# Pairing a minibinder strand with a Pantoea fimbrial adhesion domain

An exposed strand edge poses a double chemical problem: its backbone needs hydrogen-bond partners, while the greasy side chains beside it need shelter from water. The target here, a fimbrial-type adhesion domain-containing protein from Pantoea, offered two such edges with a groove between them. The starting design, a 72-residue minibinder, laid one strand in that groove and backed it with two helices.

Target sequence: MKLIRLRALLLFLVVTGGPVYAVSEGDTTQINVSGTIVESSACTINAATGNKIEVFFGDDVYIDKINGSDYKRTLIPIKLDCSNSAGLTMSLKINASGVGEGCNKYLCTDHEGLALKLFKDKTIDLNVGKELSFVVGKNGVATLPPSIYASPIITGAQKPKAGLFLSAATVVIDIK

Starting binder: NSSSEDENGKKKPFIFFPQILDAPLSKEQKELAKKLYKELIDKLSKENLSNKELFSIIKKESKKIKEKVKAL

The two are predicted to dock like this:
């Protein structure tokens, strides 16, 4: 009865005694592969590069062009391997020091009047410490987290001084 | 392997933003800055640091880097 309802699947016309039905081999091409990966909480983050990420906007960053938007908006190259967490819902966040009271939205720097604005999916505003949910794909190894970008932004009434600066943050991954 | 770990026992990576902002530096000064930043980043990425400790060290060490580059 139900096999007739599957007749759009041609399988019934040349039944070899198996279900689903058009394949002269067994029906096992639909095998659910259950490779149990017991390490349920494990994502590695940029393991191939020593568990660190470096973002350099280039030698050509001009203060007068800083706009907290598309100028020097640069991908943070987060590389996840979540092969042990396939199918789980994860959270990702970019954490930074709580030093300085203005550092709850932008990523603060050691440079007065200058911060880094974060974005998800290139253009959507992202506050420091905001949780981003994602689902680990079936292949885990090719997990694609939300794309995160950084751009310089002026935070003071006056332009920041020219010079060198350094900032830092952490990537935190948790199971939801 | 006493490096920093998250609550799952995994090392959390640091993201570093070494930058040159509109600075009138020679090519040699820029190369020194990049070298000194990379040395600092490589050192800090191996340490077990909270975000507060990391930011404090960065403020201090970045000042030293600025002084060395200026002296070149």
């Amino acid at each position: 009865m139900k096999l007739i309802r599957l007749r759009a699947l041609l399988l019934f016309l040349v039944v070899t005694g198996g279900p689903v039905y058009a394949v002269s081999e067994g029906d096992t091409t639909q095998i659910n592969v259950s490779g149990t990966i017991v390490e349920s909480s494990a994502c590695t983050i940029n393991a191939a590069t020593g568990n660190k990420i470096e973002v350099f906007f280039g030698d050509d960053v001009y203060i007068d062009k800083i706009n907290g938007s598309d100028y020097k908006r640069t991908l943070i190259p987060i590389k996840l391997d979540c092969s042990n967490s396939a199918g789980l819902t994860m959270s990702l966040k970019i954490n930074a020091s709580g030093v300085g009271e203005g550092c709850n939205k932008y990523l603060c720097t050691d440079h007065e009047g200058l911060a880094l604005k974060l974005f998800k999916d290139k253009t959507i505003d992202l506050n420091v410490g905001k949780e981003l949910s994602f689902v680990v794909g079936k292949n885990g190894v090719a997990t694609l987290p939300p794309s995160i970008y950084a751009s310089p932004i002026i935070t003071g009434a006056q332009k920041p001084k020219a010079g060198l600066f350094l900032s830092a943050a952490t990537v935190v991954i948790d199971i939801k | 392997n006493s490096s920093s770990e998250d609550e799952n026992g995994k090392k959390k990576p640091f993201i570093f933003f070494p930058q040159i902002l509109d600075a009138p530096l020679s090519k040699e000064q820029k190369e020194l800055a990049k070298k000194l930043y990379k040395e600092l980043i490589d050192k800090l990425s191996k340490e077990n640091l909270s975000n507060k400790e990391l930011f404090s060290i960065i403020k201090k060490e970045s000042k030293k880097i600025k002084e060395k580059v200026k002296a070149l």

All the structures and binding effects described here were computed, and none was measured. Each round changed the current lead, initially the starting design, and was judged against it.

## The strand and the helices behind it

Round 1 tried F14L/S45A, which was predicted to be tolerated. Leu14 on the binder's strand kept the backbone hydrogen bond to target Ile53 and the packing on target Thr170, while Ala45 in the first helix still touched target Lys52. Neither the ring nor the hydroxyl seemed essential, and the lead was unchanged.

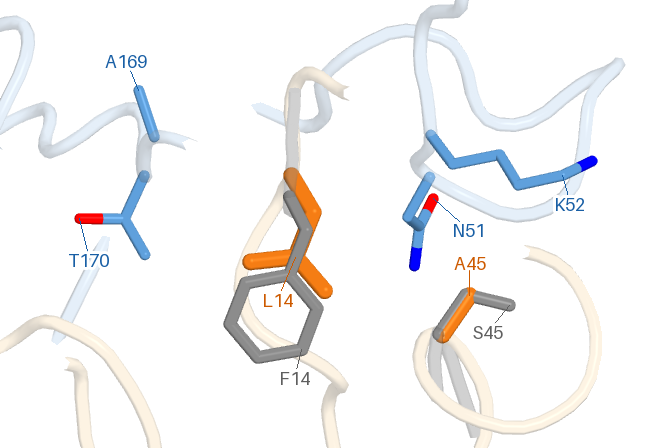
F14L/S45A near target Asn51, Lys52 and Thr170, with old side chains gray, new ones orange and target residues blue. These views use one predicted model apiece and draw its polar contacts as dashes; a bond that most other predictions lack is treated as absent in the text.

In round 2, I58Y/V69W was predicted to diminish binding. Both larger side chains in the binder's second helix kept their partners, target Leu166 and Ala168 for Tyr58 and target Leu164 for Trp69. Elsewhere that helix lost touch with target Thr109, so the bulk may have disturbed its seating.

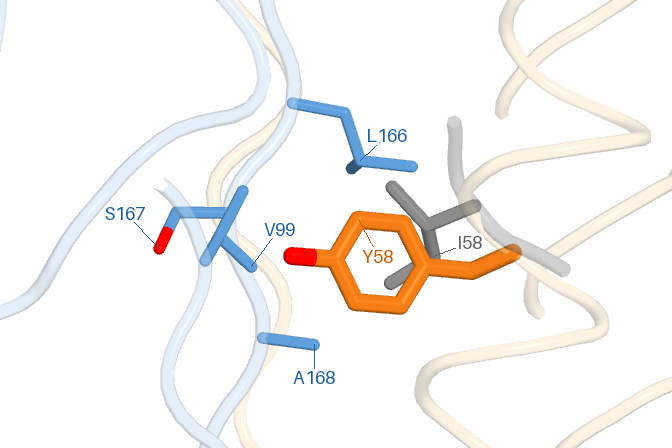
I58Y beside target Val99, Leu166, Ser167 and Ala168.

Round 3 introduced P13M/L21V, giving a better predicted binder and a new lead. Like the proline, binder Met13 packed on target Ile45 and Asn51, but its long, flexible chain also reached target Ala47, Lys52 and Ile53. At the strand's other end, Val21 gave up target Pro160 but held target Val61, Ile63 and Phe165. Methionine's reach was a plausible benefit, though neither change was tested alone.

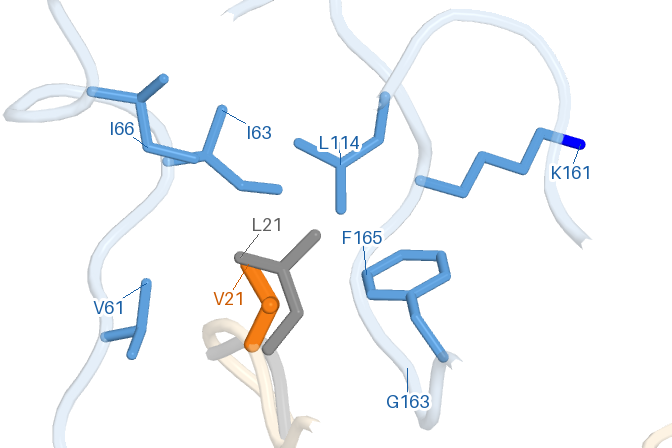
L21V among target Val61, Ile63 and Phe165.

## The middle of the groove

The calculation disfavored round 4's K11R/F17Y. Binder Phe17 had filled a hydrophobic pocket lined by target Val55, Phe57, Ile76, Leu107, Leu116 and Ala150. The binder shifted, leaving Tyr17 against target Phe56 instead, and Arg11 lost the lysine's backbone bond to target Ile173. The cost of burying a hydroxyl among nonpolar groups may explain the move.

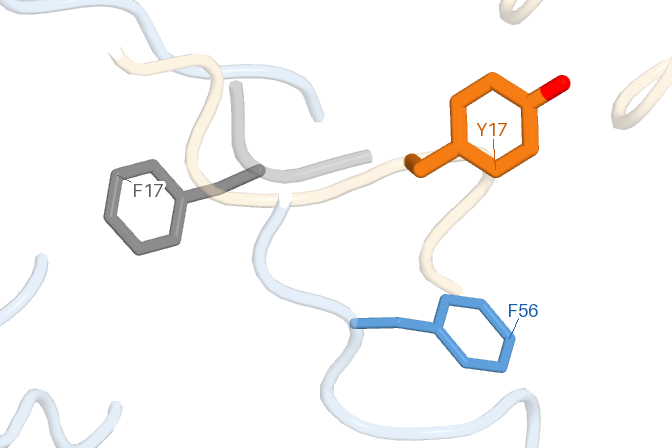
F17Y near target Phe56, with the old binder laid onto the new pose.

Round 5 combined F17Y/P18I, and the predicted effect was negative. Binder Tyr17 again failed to fill the pocket, and Ile18 lost the proline's packing on target Leu166, only grazing nearby residues. The repeat cast suspicion on the tyrosine without isolating it.

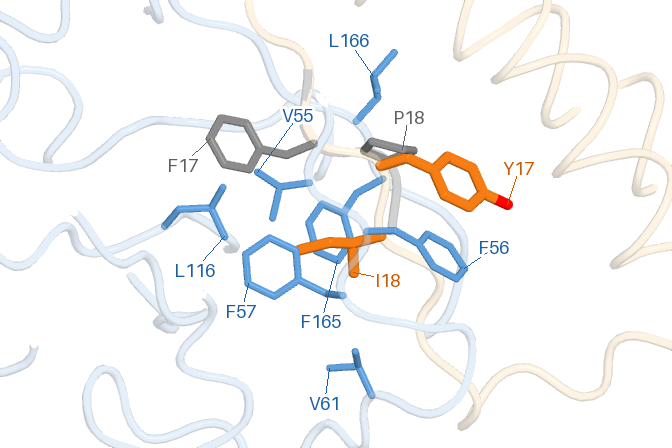
F17Y/P18I near target Val55, Phe57, Leu116 and Leu166.

With P18Y/Q19G, round 6 was predicted to boost binding and supplied the next lead. Proline has no backbone NH to donate, whereas binder Tyr18 formed backbone hydrogen bonds with target Val55 and Phe57, and packed on target Phe56 as well as Leu166. Binder Gly19 surrendered the glutamine's packing but kept its backbone bond to target Phe165. More complete strand pairing probably contributed to the joint gain.

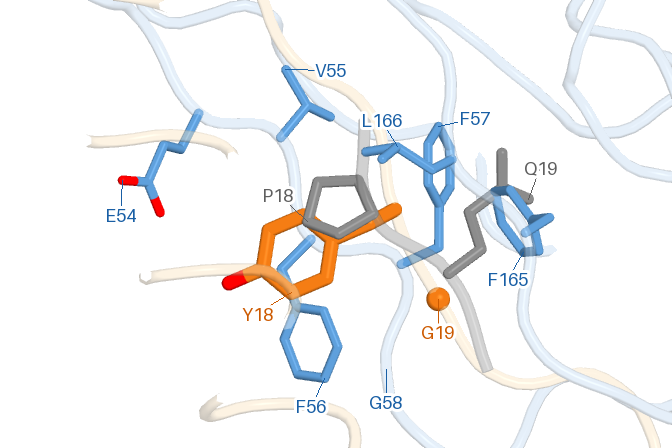
P18Y/Q19G between target Val55, Phe56 and Phe57 and target Phe165 and Leu166.

## Charged and greasy patches along the groove

Round 7, F16L/K34E/K66P, was predicted to be severely damaging. Binder Leu16 kept its backbone bonds but lost packing on target Lys52 and Ala168. In the binder's first helix, Glu34 replaced a salt bridge to target Asp59 with a like charge. In the second, Pro66 abandoned the lysine's salt bridge to target Asp110 and hydrogen bonds to target His111 and Leu164. Proline also strains helices, so several causes were plausible.

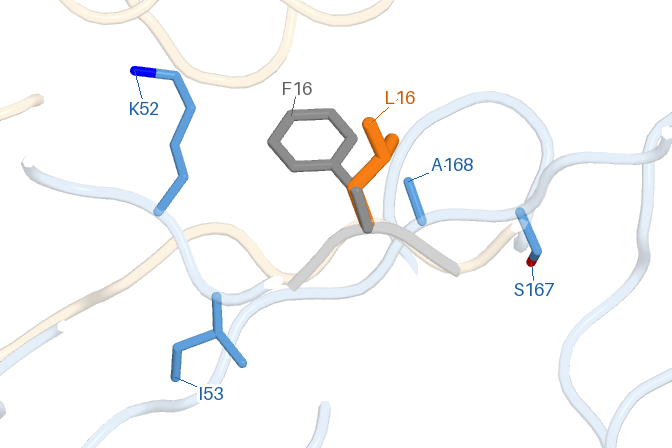
F16L near target Lys52, Ile53 and Ala168.

I15Y/Y37F/K66R, in round 8, produced a poorer predicted binder. The binder's helical residues Phe37 and Arg66 preserved their predecessors' contacts. On its strand, Tyr15 added target Pro77 and Ile78 to the isoleucine's partners, but neighbouring Met13 lost target Ile53 and Phe17 lost target Ala150. The large ring may have crowded the groove despite touching more of it.

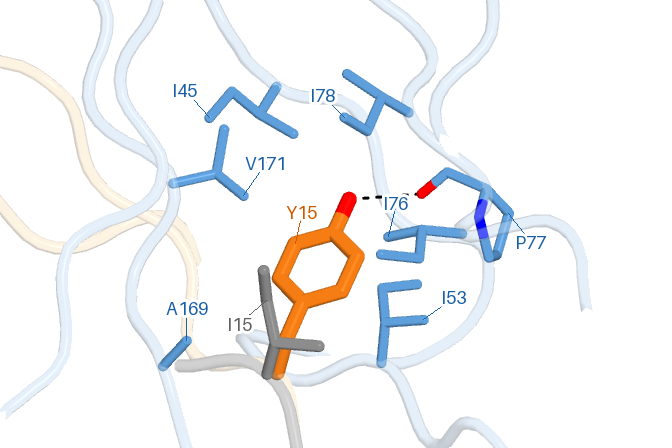
I15Y among target Ile53, Ile76, Pro77, Ile78 and Val171.

## The strand's entry and its surroundings

Round 9 brought F14P/N51A and no clear predicted difference, so the lead stayed. Binder Pro14 kept the backbone bond to target Ile53, presumably through its carbonyl, which proline can still offer. Binder Ala51, in the second helix, lost the hydrogen bond to target Thr170 but still touched target Ala96, suggesting that the bond was dispensable.

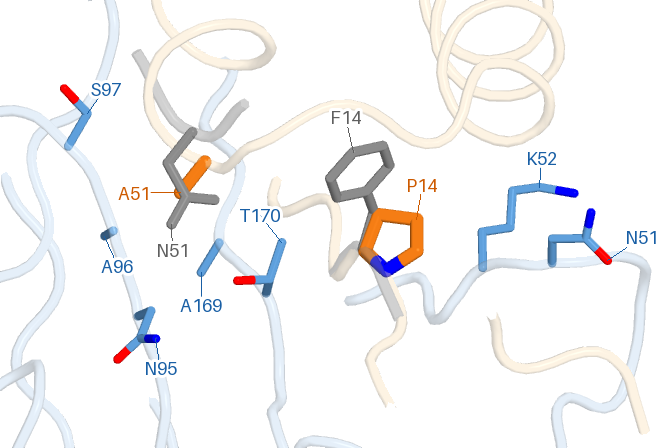
F14P/N51A near target Asn51, Lys52, Ala96 and Thr170.

The predicted effect of K10R/K11P in round 10 was neutral, and it was not kept. Binder Arg10, in the loop before the strand, traded a backbone bond to target Ile45 for a salt bridge to target Asp174. Binder Pro11 lost the backbone bond to target Ile173. Either gains and losses cancelled, or this end mattered little.

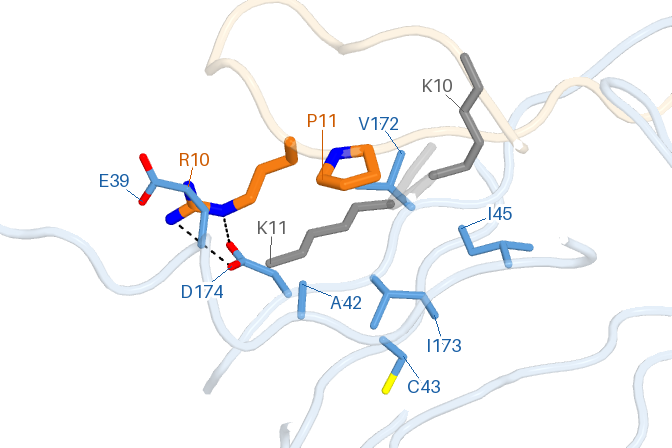
K10R/K11P near target Ile45, Val172, Ile173 and Asp174.

Round 11 paired F14P/S45A, which was predicted to be tolerated but did not replace the lead. Binder Pro14 again bonded to target Ile53, and both it and binder Ala45 packed on target Lys52. Neither position appeared to depend on its original side chain.

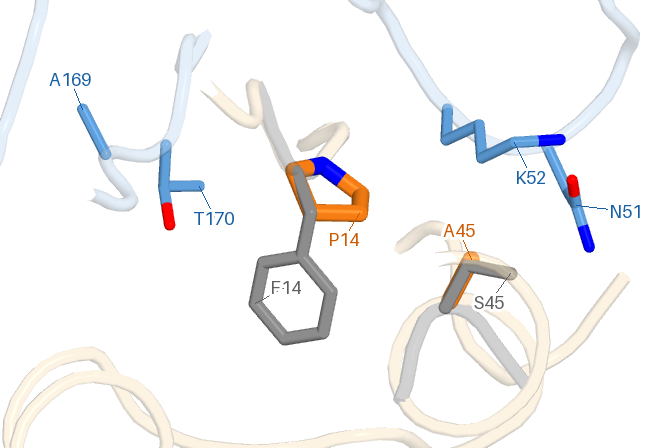
F14P/S45A near target Asn51 and Lys52.

## Along the strand and across its flanks

In round 12, the calculation disfavored F16L/D22E/A33V. Binder Glu22, just past the strand, kept the aspartate's contacts with target Val61, Tyr62 and Ile63, and helical Val33 still packed on target Leu164. Binder Leu16 exchanged target Lys52 and Ala168 for Leu166. Losing the broad ring was a possible cause, though not an isolated one.

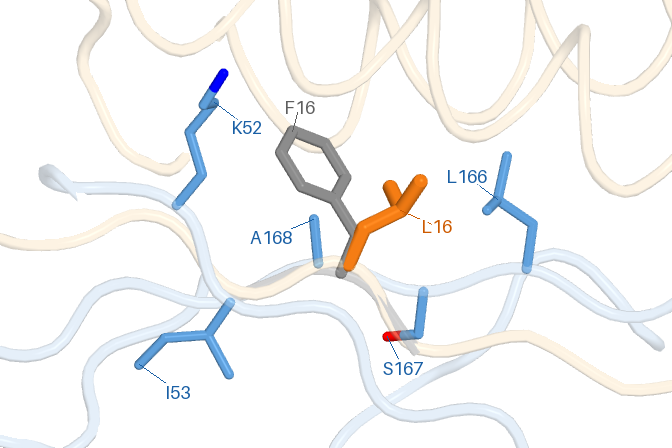
F16L near target Lys52, Leu166 and Ala168.

Round 13's I15M/F16Q/G19K was predicted to diminish binding sharply. The binder's strand slipped by two residues: Met15 entered the pocket previously held by Phe17, Gln16 took over Tyr18's backbone bonds to target Val55 and Phe57, and Lys19 paired with target Val61 instead of Phe165. Together the changes may have erased the side-chain pattern that set the strand's register.

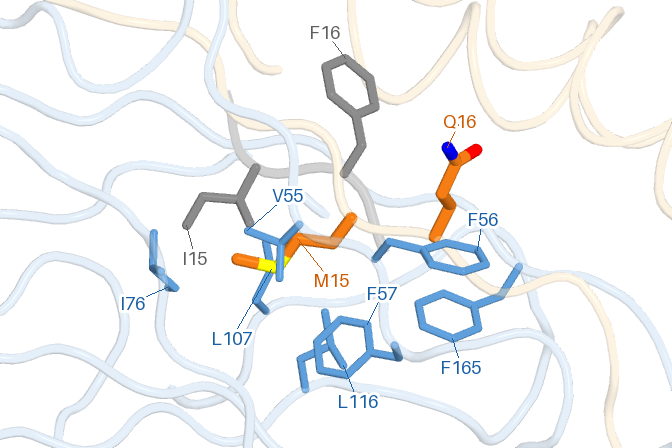
I15M/F16Q near target Val55, Phe57, Ile76 and Leu116, with the old binder laid onto the new pose.

P24A/N51D left predicted binding about level in round 14 and was set aside. Binder loop residue Pro24 had only brushed target Ala162, so alanine had little to lose. Binder Asp51, similar in shape to asparagine, retained the hydrogen bond to target Thr170 and added packing on target Asn95.

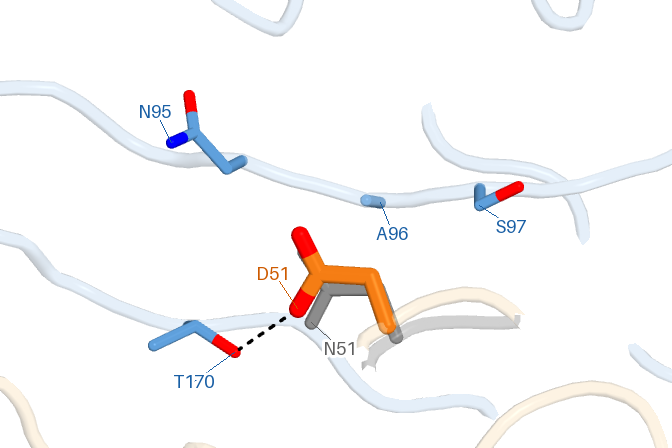
N51D beside target Asn95, Ala96, Ser97 and Thr170.

Round 15 made S3Q/F17I/S62M, which was predicted to be advantageous and became the current lead. Gln3 in the binder's previously loose tail hydrogen-bonded to the backbone of target Ile45. Binder Ile17 no longer reached target Leu107 or Ala150, but kept target Val55, Phe57, Ile76 and Leu116, and branched residues like it suit strands. In the binder's second helix, Met62 traded a hydrogen bond to target Asp110 for packing across target Leu164, Phe165 and Leu166. Covering that greasy patch may have helped, but the credit could not be divided.

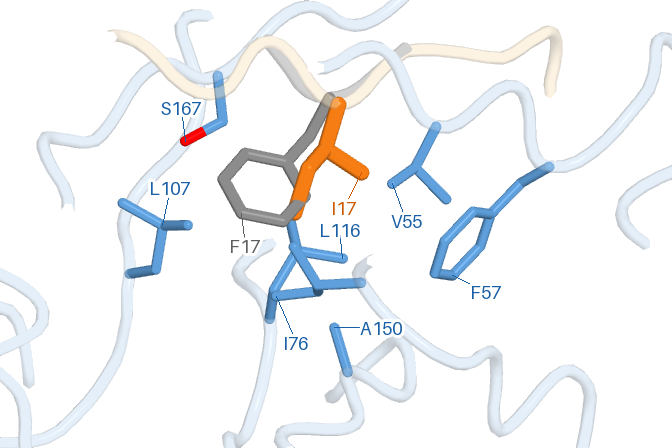
F17I in the pocket of target Val55, Phe57, Ile76, Leu107, Leu116 and Ala150.

For round 16's D22S/I58V, the predicted effect was negligible and the lead held. Binder Ser22 lost target Ile63 but kept the backbone pairing with target Val61. Binder Val58 lost target Ala168 while staying on Leu166. Slightly smaller residues seemed acceptable at both sites.

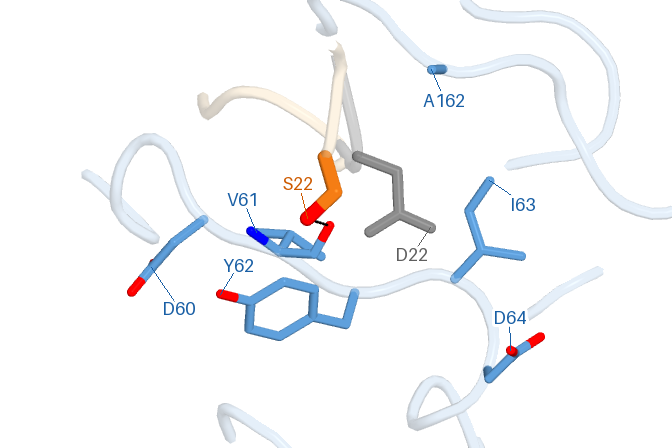
D22S beside target Val61, Tyr62 and Ile63.

Round 17, F16L/Y18L/K59T, gave a poorer predicted binder. Both binder leucines retained their backbone bonds but lost target Leu166. Leu16 also lost target Lys52, and Leu18 lacked the tyrosine's hydrogen bond to target Glu54. Binder Thr59 made only glancing contact with target Asp110. Strand pairing apparently could not make up for thinner side-chain coverage.

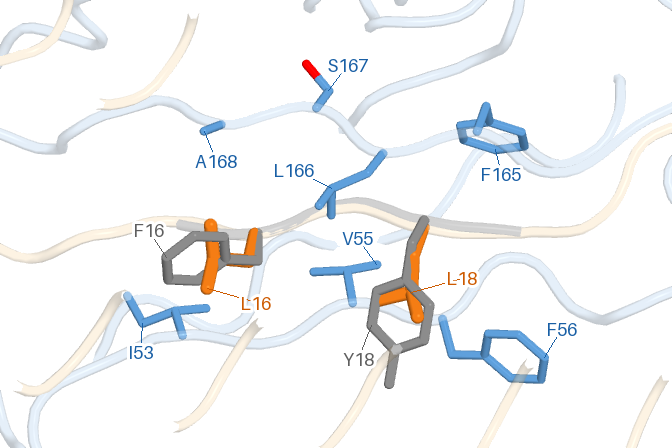
F16L/Y18L near target Val55, Phe56, Leu166 and Ala168.

## What this target wants from a binder

The best design came from round 15 and carried S3Q/P13M/F17I/P18Y/Q19G/L21V/S62M. It was a far better predicted binder than the start, with a confidently modelled interface.

Final binder: NSQSEDENGKKKMFIFIYGIVDAPLSKEQKELAKKLYKELIDKLSKENLSNKELFSIIKKEMKKIKEKVKAL

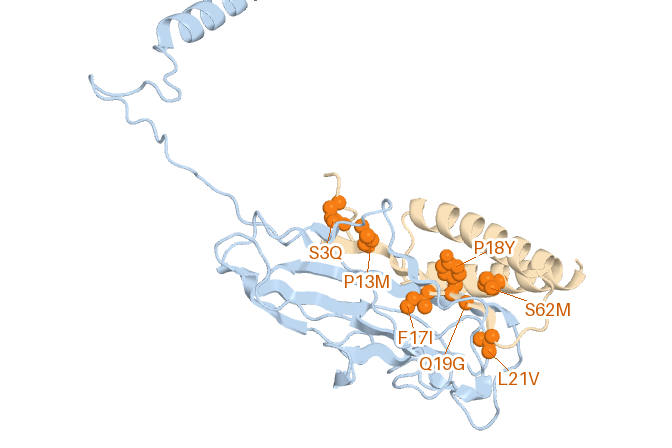
The final complex, with the target pale blue, the binder pale orange and side chains that differ from the start as orange spheres.

The predictions favor a strand that pairs with both edges of the groove, around target Ile53 to Phe57 and Gly163 to Val171. Binder positions 13, 15, 17 and 21 carry the inward packing and suit nonpolar side chains: a long methionine at 13, isoleucine at 15, isoleucine or phenylalanine at 17, and valine at 21. Aromatic residues are favored at binder positions 16 and 18, with a free backbone NH at 18, while glycine suffices at 19.

On the helices, the predictions favor modest aliphatic bulk at binder position 58, methionine at 62 over target Leu164 to Leu166, and positive charges at 34 and 66 facing target Asp59 and Asp110. Binder positions 10, 11, 14, 24, 45 and 51 appear permissive.

The predictions argue against tyrosine at binder positions 15 or 17, leucine or glutamine at 16, large rings at 58 and 69, and an acid at 34 with proline at 66. Since every change was tested alongside others, these remain inferences from combinations.